The binder covers a patch of a bacterial DUF4274 domain-containing protein where helices meet loops, a surface that mixes charged, polar and hydrophobic side chains.

Target sequence: MTNEELEQKEWEILQEFLETATPEEWHIYAAASNYDGNSQGIEWLINNPKIDKATALSIYWYMGAAWYVQFASEAEAIVSYDKETYKMLRLLEQRYTDGFYADYDIWYDPMHPEVGRANDYPKIPVKSPIPELMLKSVGTKVIDLYPEDYDEGIPFEVIVKIDALYDEFIRLNGPLR

Starting minibinder, 63 residues: MTKDEALVQLKELIENGKGDDQEIKELFRIILAAGDRAAIDALLKGIPSPRRRFRAEVLLSEV

Predicted structure:
């Protein structure tokens, strides 16, 4: 099994969960997943009009919208990853403003001390200010972001499948040396 | 930071799926500079999650 095959099989497992998940489960995944490795899942959510608008708003902030105010354009982003994230943040702003996403009354507040990220960089220079709409709290239903038997926003039964995939990869390819 | 402090922090980060790649690598460098590869090997053996153990092994190979 190659690294590319491992990545594809891991994505297939995650995608099966996402395709059968509820708006609340999508919100939990967006809030608790590891943003160092969750780009396929987040892209899937951003492109899914059935997610709650609070979920879309939370993704906007968890992707680091507060950091990207320092860039006046995509061309000012220094590294390729920053350019892709800059583009996705502008897409989220447009879709959120245009009413692309659903409304199940899920709560998110960009200014909240525990789940908000709007104040992460208080001294950052601002070249592209955050649109006022993206700063407003939405919804009233508070979701438990860390339910029992979840890890990184994924239910344990899905984690077991991913762990089995990694055990098989290690068995076939041997330990890294 | 001491080797023992780095081991404690490294264990906590890896077992909980936390810490960015550079943070994890720096902790590995501290312990390797102290000459204690055996402590790293013991730590990695004790991680229950094969996915998290694999991530840690990849990062260690890059140090």
């Amino acid at each position: 099994m190659t690294n590319e095959e491992l990545e594809q099989k891991e994505w297939e497992i995650l995608q099966e969960f996402l395709e059968t998940a509820t708006p609340e489960e999508w919100h939990i995944y967006a809030a608790a997943s590891n943003y160092d490795g969750n780009s396929q899942g987040i892209e899937w959510l951003i492109n899914n009009p059935k997610i709650d608008k609070a979920t879309a708003l939370s993704i906007y902030w968890y992707m680091g919208a507060a950091w990207y105010v320092q860039f006046a354009s995509e061309a000012e982003a220094i590294v390729s990853y920053d350019k892709e994230t800059y583009k996705m943040l502008r897409l989220l702003e447009q879709r959120y403003t245009d009413g692309f996403y659903a409304d199940y009354d899920i709560w998110y507040d960009p200014m909240h001390p525990e789940v908000g990220r709007a104040n992460d960089y208080p001294k950052i220079p601002v070249k592209s200010p955050i649109p006022e709409l993206m700063l407003k709290s939405v919804g009233t239903k508070v979701i438990d972001l860390y339910p029992e038997d979840y890890d990184e926003g994924i239910p344990f039964e899905v984690i077991v499948k991913i762990d089995a995939l990694y055990d098989e990869f290690i068995r076939l390819n041997g330990p890294l040396r | 930071m001491t080797k023992d402090e780095a081991l404690v922090q490294l264990k906590e980060l890896i077992e909980n799926g936390k810490g960015d790649d550079q943070e994890i690598k720096e902790l590995f460098r501290i312990i390797l500079a102290a000459g204690d590869r055996a402590a790293i090997d013991a730590l990695l053996k004790g991680i229950p999650s094969p996915r998290r153990r694999f991530r840690a092994e990849v990062l260690l190979s890059e140090v």

All structures and outcomes here are computed predictions rather than measurements, and real binding may differ. Each variant makes one substitution in the best design so far and is compared with it.

Q: Is the variant with aspartate in place of Lys45 predicted to improve on the starting design?

A: Yes, it is an improvement, and we carry it forward. The starting design has no reliable placement on the target, whereas Asp45, in the binder's third helix, forms a salt bridge with target Arg177. Reversing the charge probably turns repulsion into attraction.

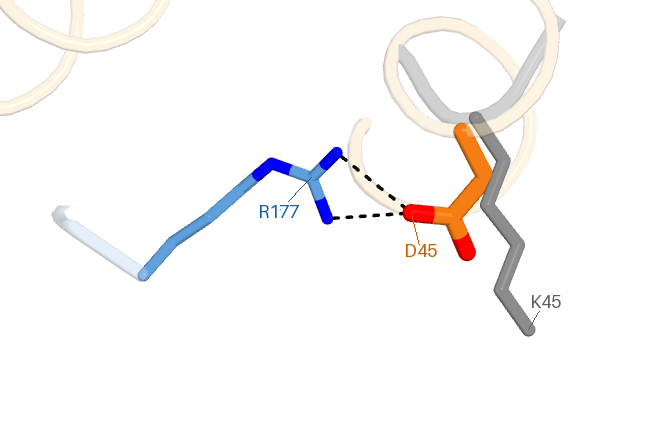
Aspartate in place of Lys45 beside target Arg177, with the old side chain gray, the new one orange and target residues blue. The close-ups each come from a single predicted structure, whose polar contacts are dashed; some don't hold up in repeat predictions, and the text doesn't count them.

Q: True or false: leucine in place of Arg55 loosens predicted binding.

A: False; binding is roughly equal, and Arg55 stays. In the fourth helix, the arginine has no steady partner and leucine only grazes target Tyr166, so little seems to be lost or gained.

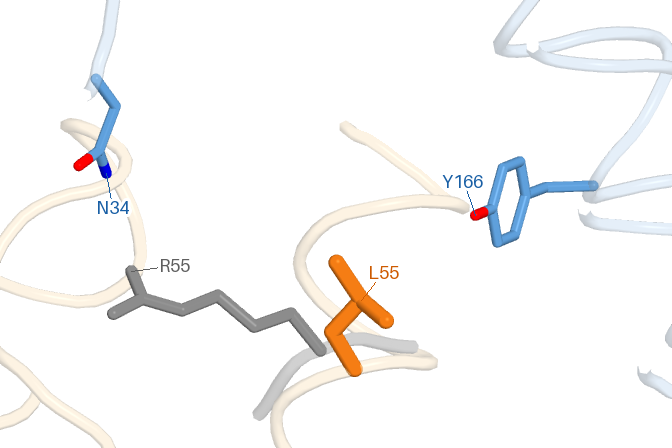
Leucine in place of Arg55, with target Asn34 and Tyr166.

Q: Would passing over proline in place of Leu44 mean missing a better binder?

A: No, predicted binding declines. Either residue rests against target Arg177, but with proline the binder's Asp41, Asp45 and Glu57 all lose their salt bridges to that arginine. Proline lacks a backbone amide hydrogen and may distort the third helix, displacing the acids.

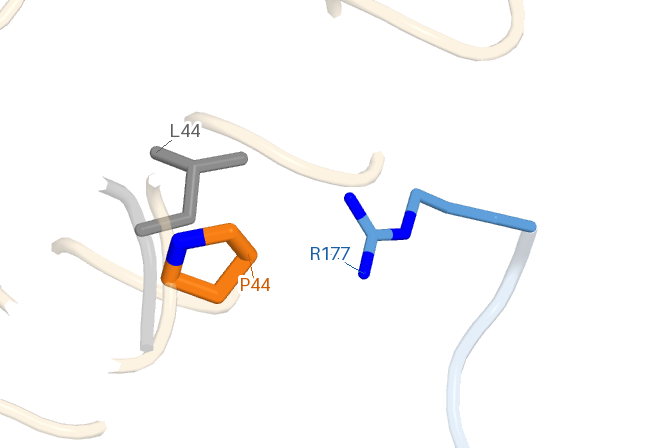
Proline in place of Leu44, with target Arg177.

Q: With tryptophan in place of Asp45, is modelled binding tighter or looser?

A: Looser. The carboxylate that pairs with target Arg177 is gone, and the binder can no longer be placed with confidence. Since lysine also does worse here, negative charge appears to be what counts.

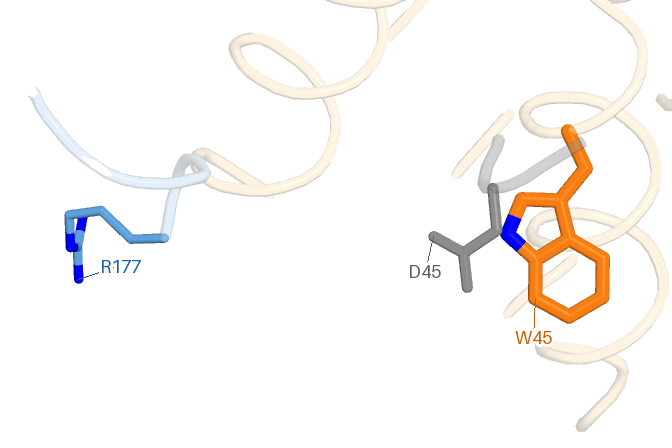
Tryptophan in place of Asp45, with target Arg177.

Q: Does glutamine in place of Glu62 make the association less stable?

A: No, computed stability is about the same, and Glu62 stays. Near the end of the fourth helix, neither side chain makes lasting contact with the target, which is probably why the charge matters little.

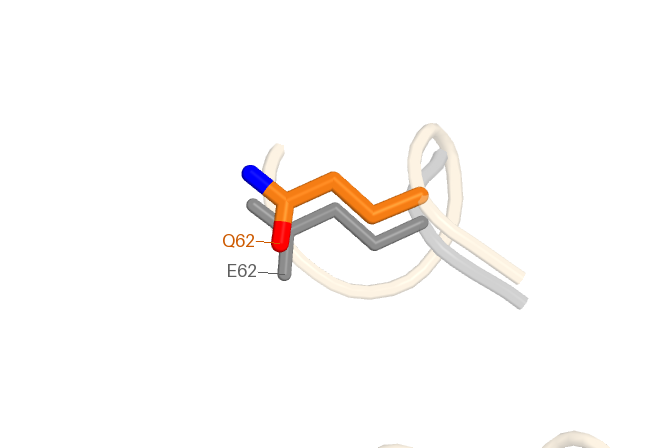
Glutamine in place of Glu62, with no target residue near enough to draw.

Q: Is leucine in place of Pro50 expected to improve on the best design so far?

A: No, it is a step backward. Pro50 begins the fourth helix and nestles against target Asp163, Tyr166 and Asp167; with leucine, the binder's position becomes uncertain. Proline suits the first turn of a helix, and its compact ring may fit where a longer side chain cannot.

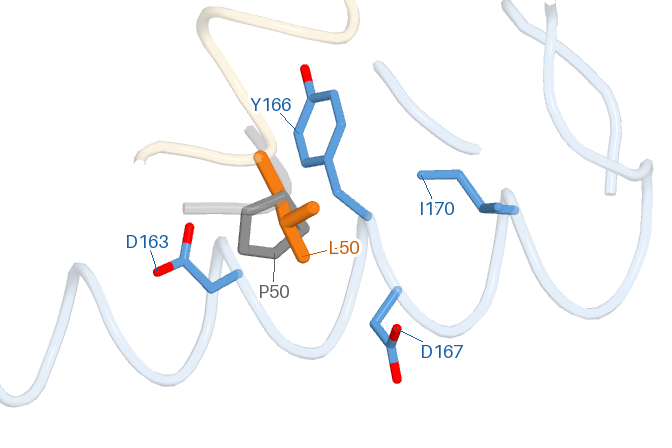
Leucine in place of Pro50, with target Asp163, Tyr166, Asp167 and Ile170.

Q: True or false: the variant with glutamate in place of Arg51 is predicted to bind less tightly.

A: True, and by a wide margin. Arg51, in the fourth helix, forms a salt bridge with target Glu152 and lies against Ile162 and Tyr166. Glutamate gives no dependable bound arrangement, plausibly because it brings negative charge to an acidic patch.

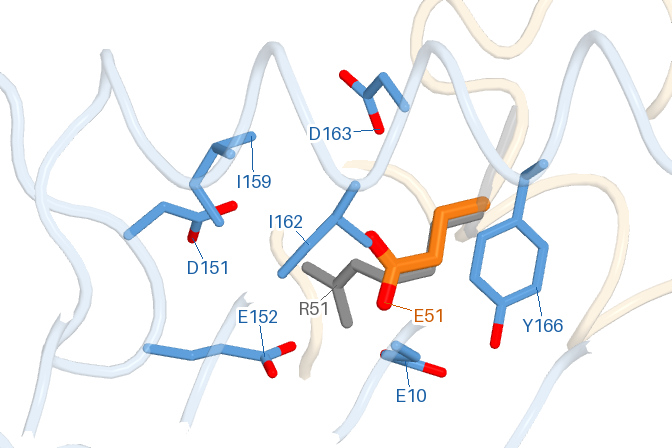
Glutamate in place of Arg51, overlaid on the earlier design's pose, with target Glu152, Ile162 and Tyr166.

Q: If we set aside valine in place of Arg51, do we miss a better binder?

A: No, expected binding falls sharply. The binder again has no convincing placement, so avoiding a negative charge is apparently not enough. Valine is hydrophobic, but it cannot pair with target Glu152 and probably lacks the reach to cover Ile162 and Tyr166.

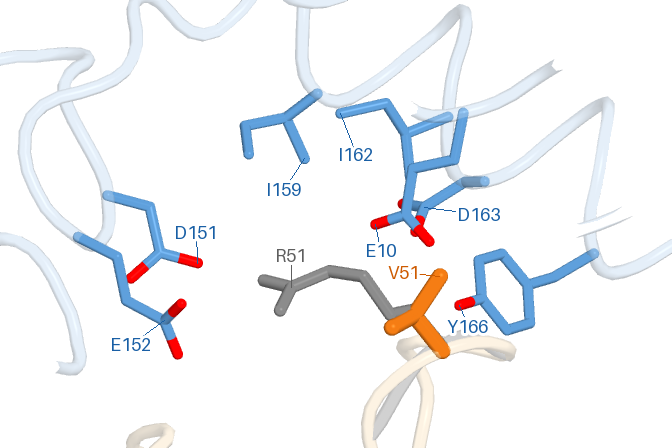
Valine in place of Arg51, overlaid on the earlier design's pose, with target Glu152, Ile162 and Tyr166.

Q: Does the variant with lysine in place of Arg52 bind more tightly or more loosely?

A: More tightly, by prediction, and it becomes the best design so far. From the fourth helix, arginine pairs with target Asp151 and Glu152; lysine here pairs only with Asp151, while binder Ser49 gains a hydrogen bond to target Asp163. The smaller charged group may let the neighboring backbone settle better.

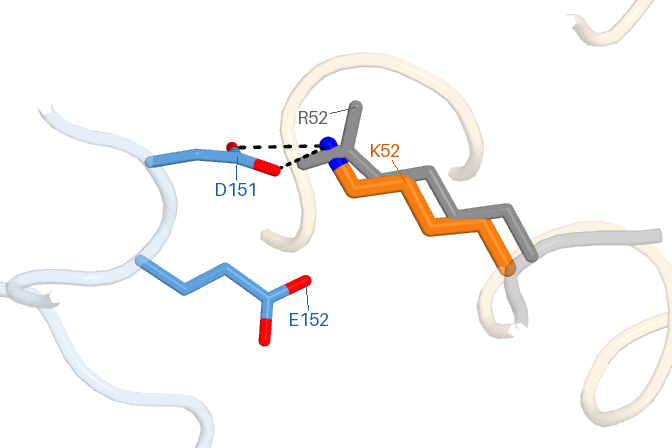
Lysine in place of Arg52, with target Asp151 and Glu152.

Q: Does threonine in place of Asn16 destabilize the modelled complex?

A: No, it becomes more stable, and we keep Thr16. In the first helix, asparagine only brushes target Glu152, and threonine brushes Asp151 and Glu152. Binder Gly19, however, gains a backbone hydrogen bond to target Asn34, so the benefit may come indirectly, through the adjoining loop.

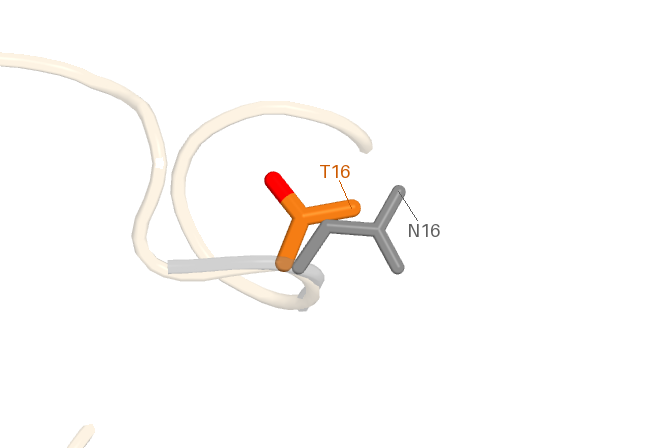
Threonine in place of Asn16, with no target residue near enough to draw.

Q: Is leucine in place of Arg53 predicted to be an improvement?

A: No, it is roughly equal, and Arg53 stays. This fourth-helix arginine makes only glancing contact with target Asp167 and Arg177, and leucine only with Arg177. Neither seems to contribute much.

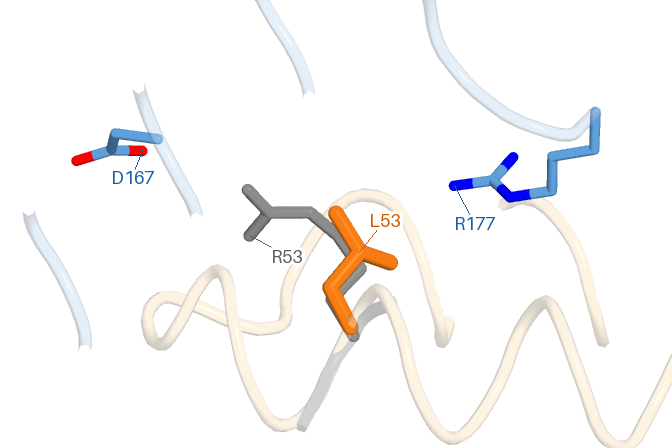
Leucine in place of Arg53, with target Asp167 and Arg177.

Q: True or false: asparagine in place of Pro50 weakens computed binding.

A: True, and greatly. Asparagine touches and hydrogen bonds with target Asp163, and binder Arg51 adds a backbone hydrogen bond to the same residue, but proline's packing against target Tyr166 and Asp167 disappears. New hydrogen bonds must compete with water, and these apparently cannot make up for the ring's fit and rigidity.

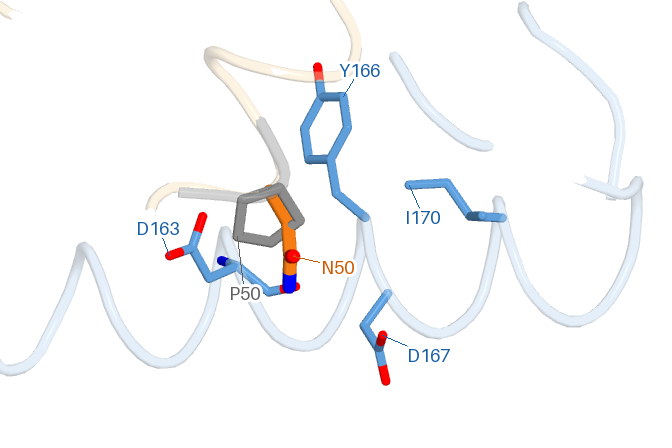
Asparagine in place of Pro50, with target Asp163, Tyr166, Asp167 and Ile170.

Q: Would leaving out asparagine in place of Asp21 cost us a better binder?

A: No, it is predicted to bind about the same, so Asp21 stays. In the second helix, both residues lie against target Asp36 and make a backbone hydrogen bond to it, and asparagine removes a close approach of like charges. Binder Arg51 gains links to target Glu10 and Asn38, and binder Phe54 meets target Leu6. However, binder Val58 leaves target Leu176, and binder Lys52 loses a salt bridge to target Glu152 that it makes in the best design so far. The gains and losses may cancel.

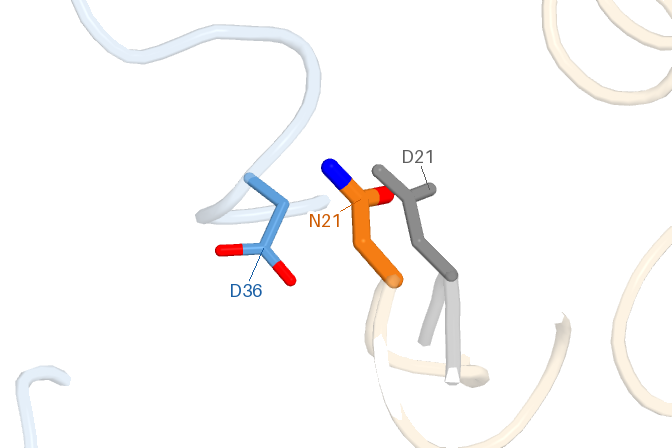
Asparagine in place of Asp21, with target Asp36.

Q: Should we expect tighter or looser binding from asparagine in place of Arg51?

A: Far looser, by prediction. Arginine's contacts with target Glu152, Ile162 and Tyr166 give way to a complex with no well-defined arrangement. A short, neutral side chain seems inadequate here even when it is polar.

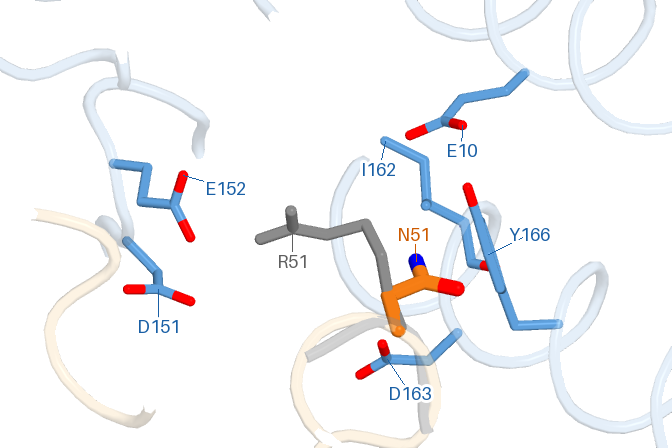
Asparagine in place of Arg51, overlaid on the earlier design's pose, with target Glu152, Ile162 and Tyr166.

Q: Does alanine in place of Glu57 make the association less stable?

A: Yes, predicted stability drops. Alanine, in the fourth helix, still touches target Leu176 and Arg177 but cannot form glutamate's salt bridge to Arg177. Hydrogen bonds also vanish from binder Gly17 and Gly19 to target Asn34, and from binder Ser49 to target Asp163. Binder Phe54 and Arg55 gain contacts with target Leu6 and Glu152 respectively, apparently too little to compensate.

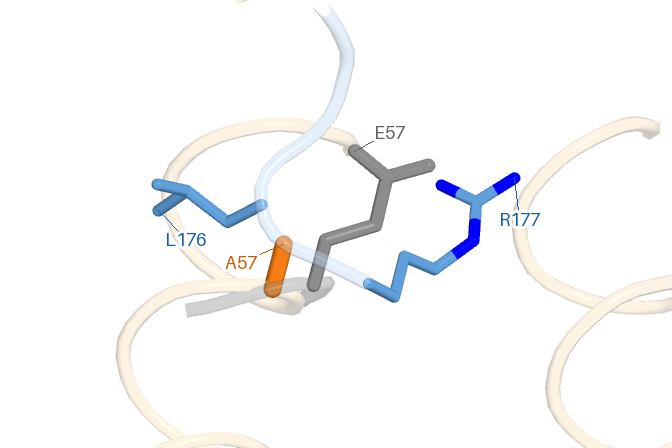
Alanine in place of Glu57, with target Leu176 and Arg177.

Q: Is threonine in place of Asp20 predicted to improve on the best design so far?

A: Yes, and we carry it forward. Asp20, in a binder loop, holds its negative charge close to target Asp36. Threonine is neutral and hardly touches that residue, so the gain probably comes from relieving repulsion.

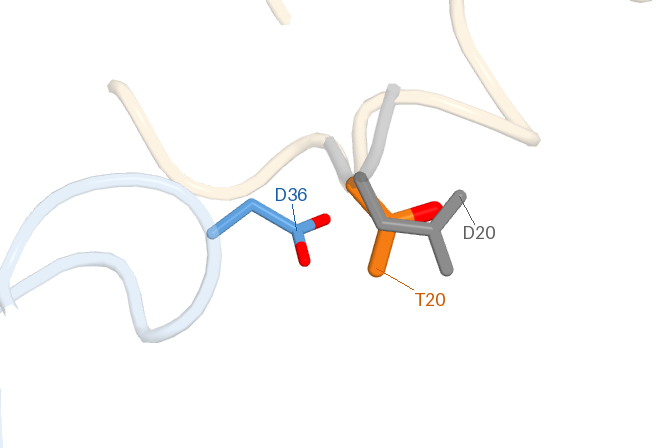
Threonine in place of Asp20, with target Asp36.

Q: True or false: the variant with tyrosine in place of Leu44 is expected to bind less tightly.

A: True. Leucine lies against target Arg177, whereas tyrosine finds no consistent contact, and binder Asp41 loses its salt bridge to that arginine. The ring may be too bulky for this spot; together with the proline result, this suggests that leucine helps seat Arg177 among the binder's acids.

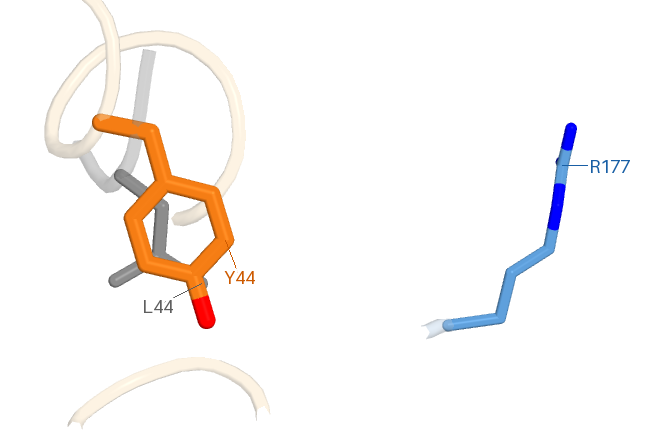
Tyrosine in place of Leu44, with target Arg177.

Q: If we skip tyrosine in place of Phe54, do we miss a better binder?

A: No, modelled binding is about the same, and Phe54 stays. From the fourth helix, either ring presses against target Tyr166, Phe169 and Leu176. Tyrosine gives up contact with target Leu6 and gains a hydrogen bond to target Asn3, seemingly an even trade.

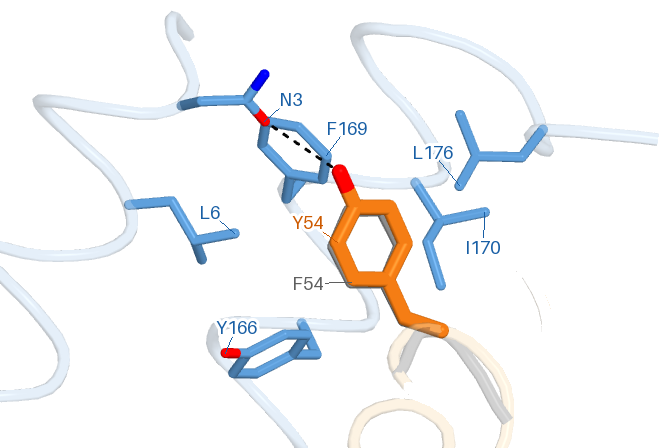
Tyrosine in place of Phe54, with target Asn3, Leu6, Tyr166, Phe169 and Leu176.

Q: With lysine in place of Arg51, is predicted binding tighter or looser?

A: Neither; it is about as good, and Arg51 stays. Lysine keeps the contact with target Tyr166, loses Ile162, and forms its salt bridge with target Glu10 instead of Glu152. Set beside glutamate, valine and asparagine, it suggests that this position needs length and positive charge, with some freedom in the acidic partner.

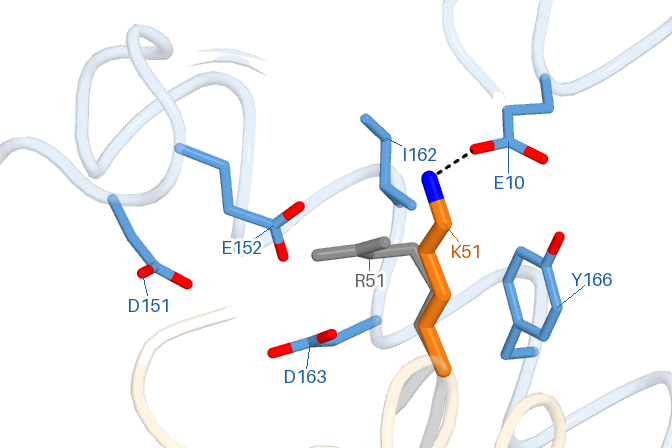
Lysine in place of Arg51, with target Glu10, Glu152, Ile162 and Tyr166.

The best design overall has threonine in place of both Asn16 and Asp20, aspartate in place of Lys45, and lysine in place of Arg52. It is predicted to bind far better than the starting design, and its interface is modelled with confidence.

Its sequence: MTKDEALVQLKELIETGKGTDQEIKELFRIILAAGDRAAIDALLDGIPSPRKRFRAEVLLSEV

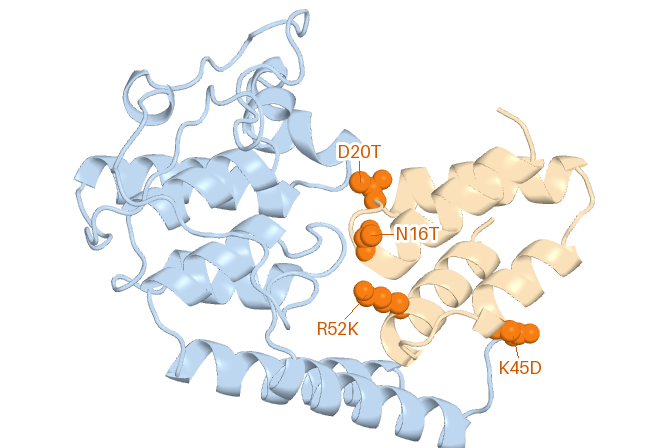
The whole final complex, with the target pale blue, the binder pale orange and side chains that differ from the start as orange spheres.

What, then, does this target want from a binder? The predictions favor surrounding target Arg177 with acids at binder positions 41, 45 and 57, with Leu44 packed alongside. On the fourth helix they favor proline at 50, a long, positively charged side chain at 51, and lysine over arginine at 52, facing target Asp151 and Glu152. An aromatic ring at 54 covers target Tyr166, Phe169 and Leu176, with binder Val58 also meeting Leu176. Threonine is favored at 16 and 20, flanking the glycines whose backbones bond to target Asn34, while positions 21, 53, 55 and 62 tolerate the substitutions tried.

The predictions argue against lysine or tryptophan at 45, proline or tyrosine at 44, alanine at 57, and aspartate at 20 beside target Asp36. They weigh most heavily against asparagine at 50 and against an acidic or short neutral side chain at 51.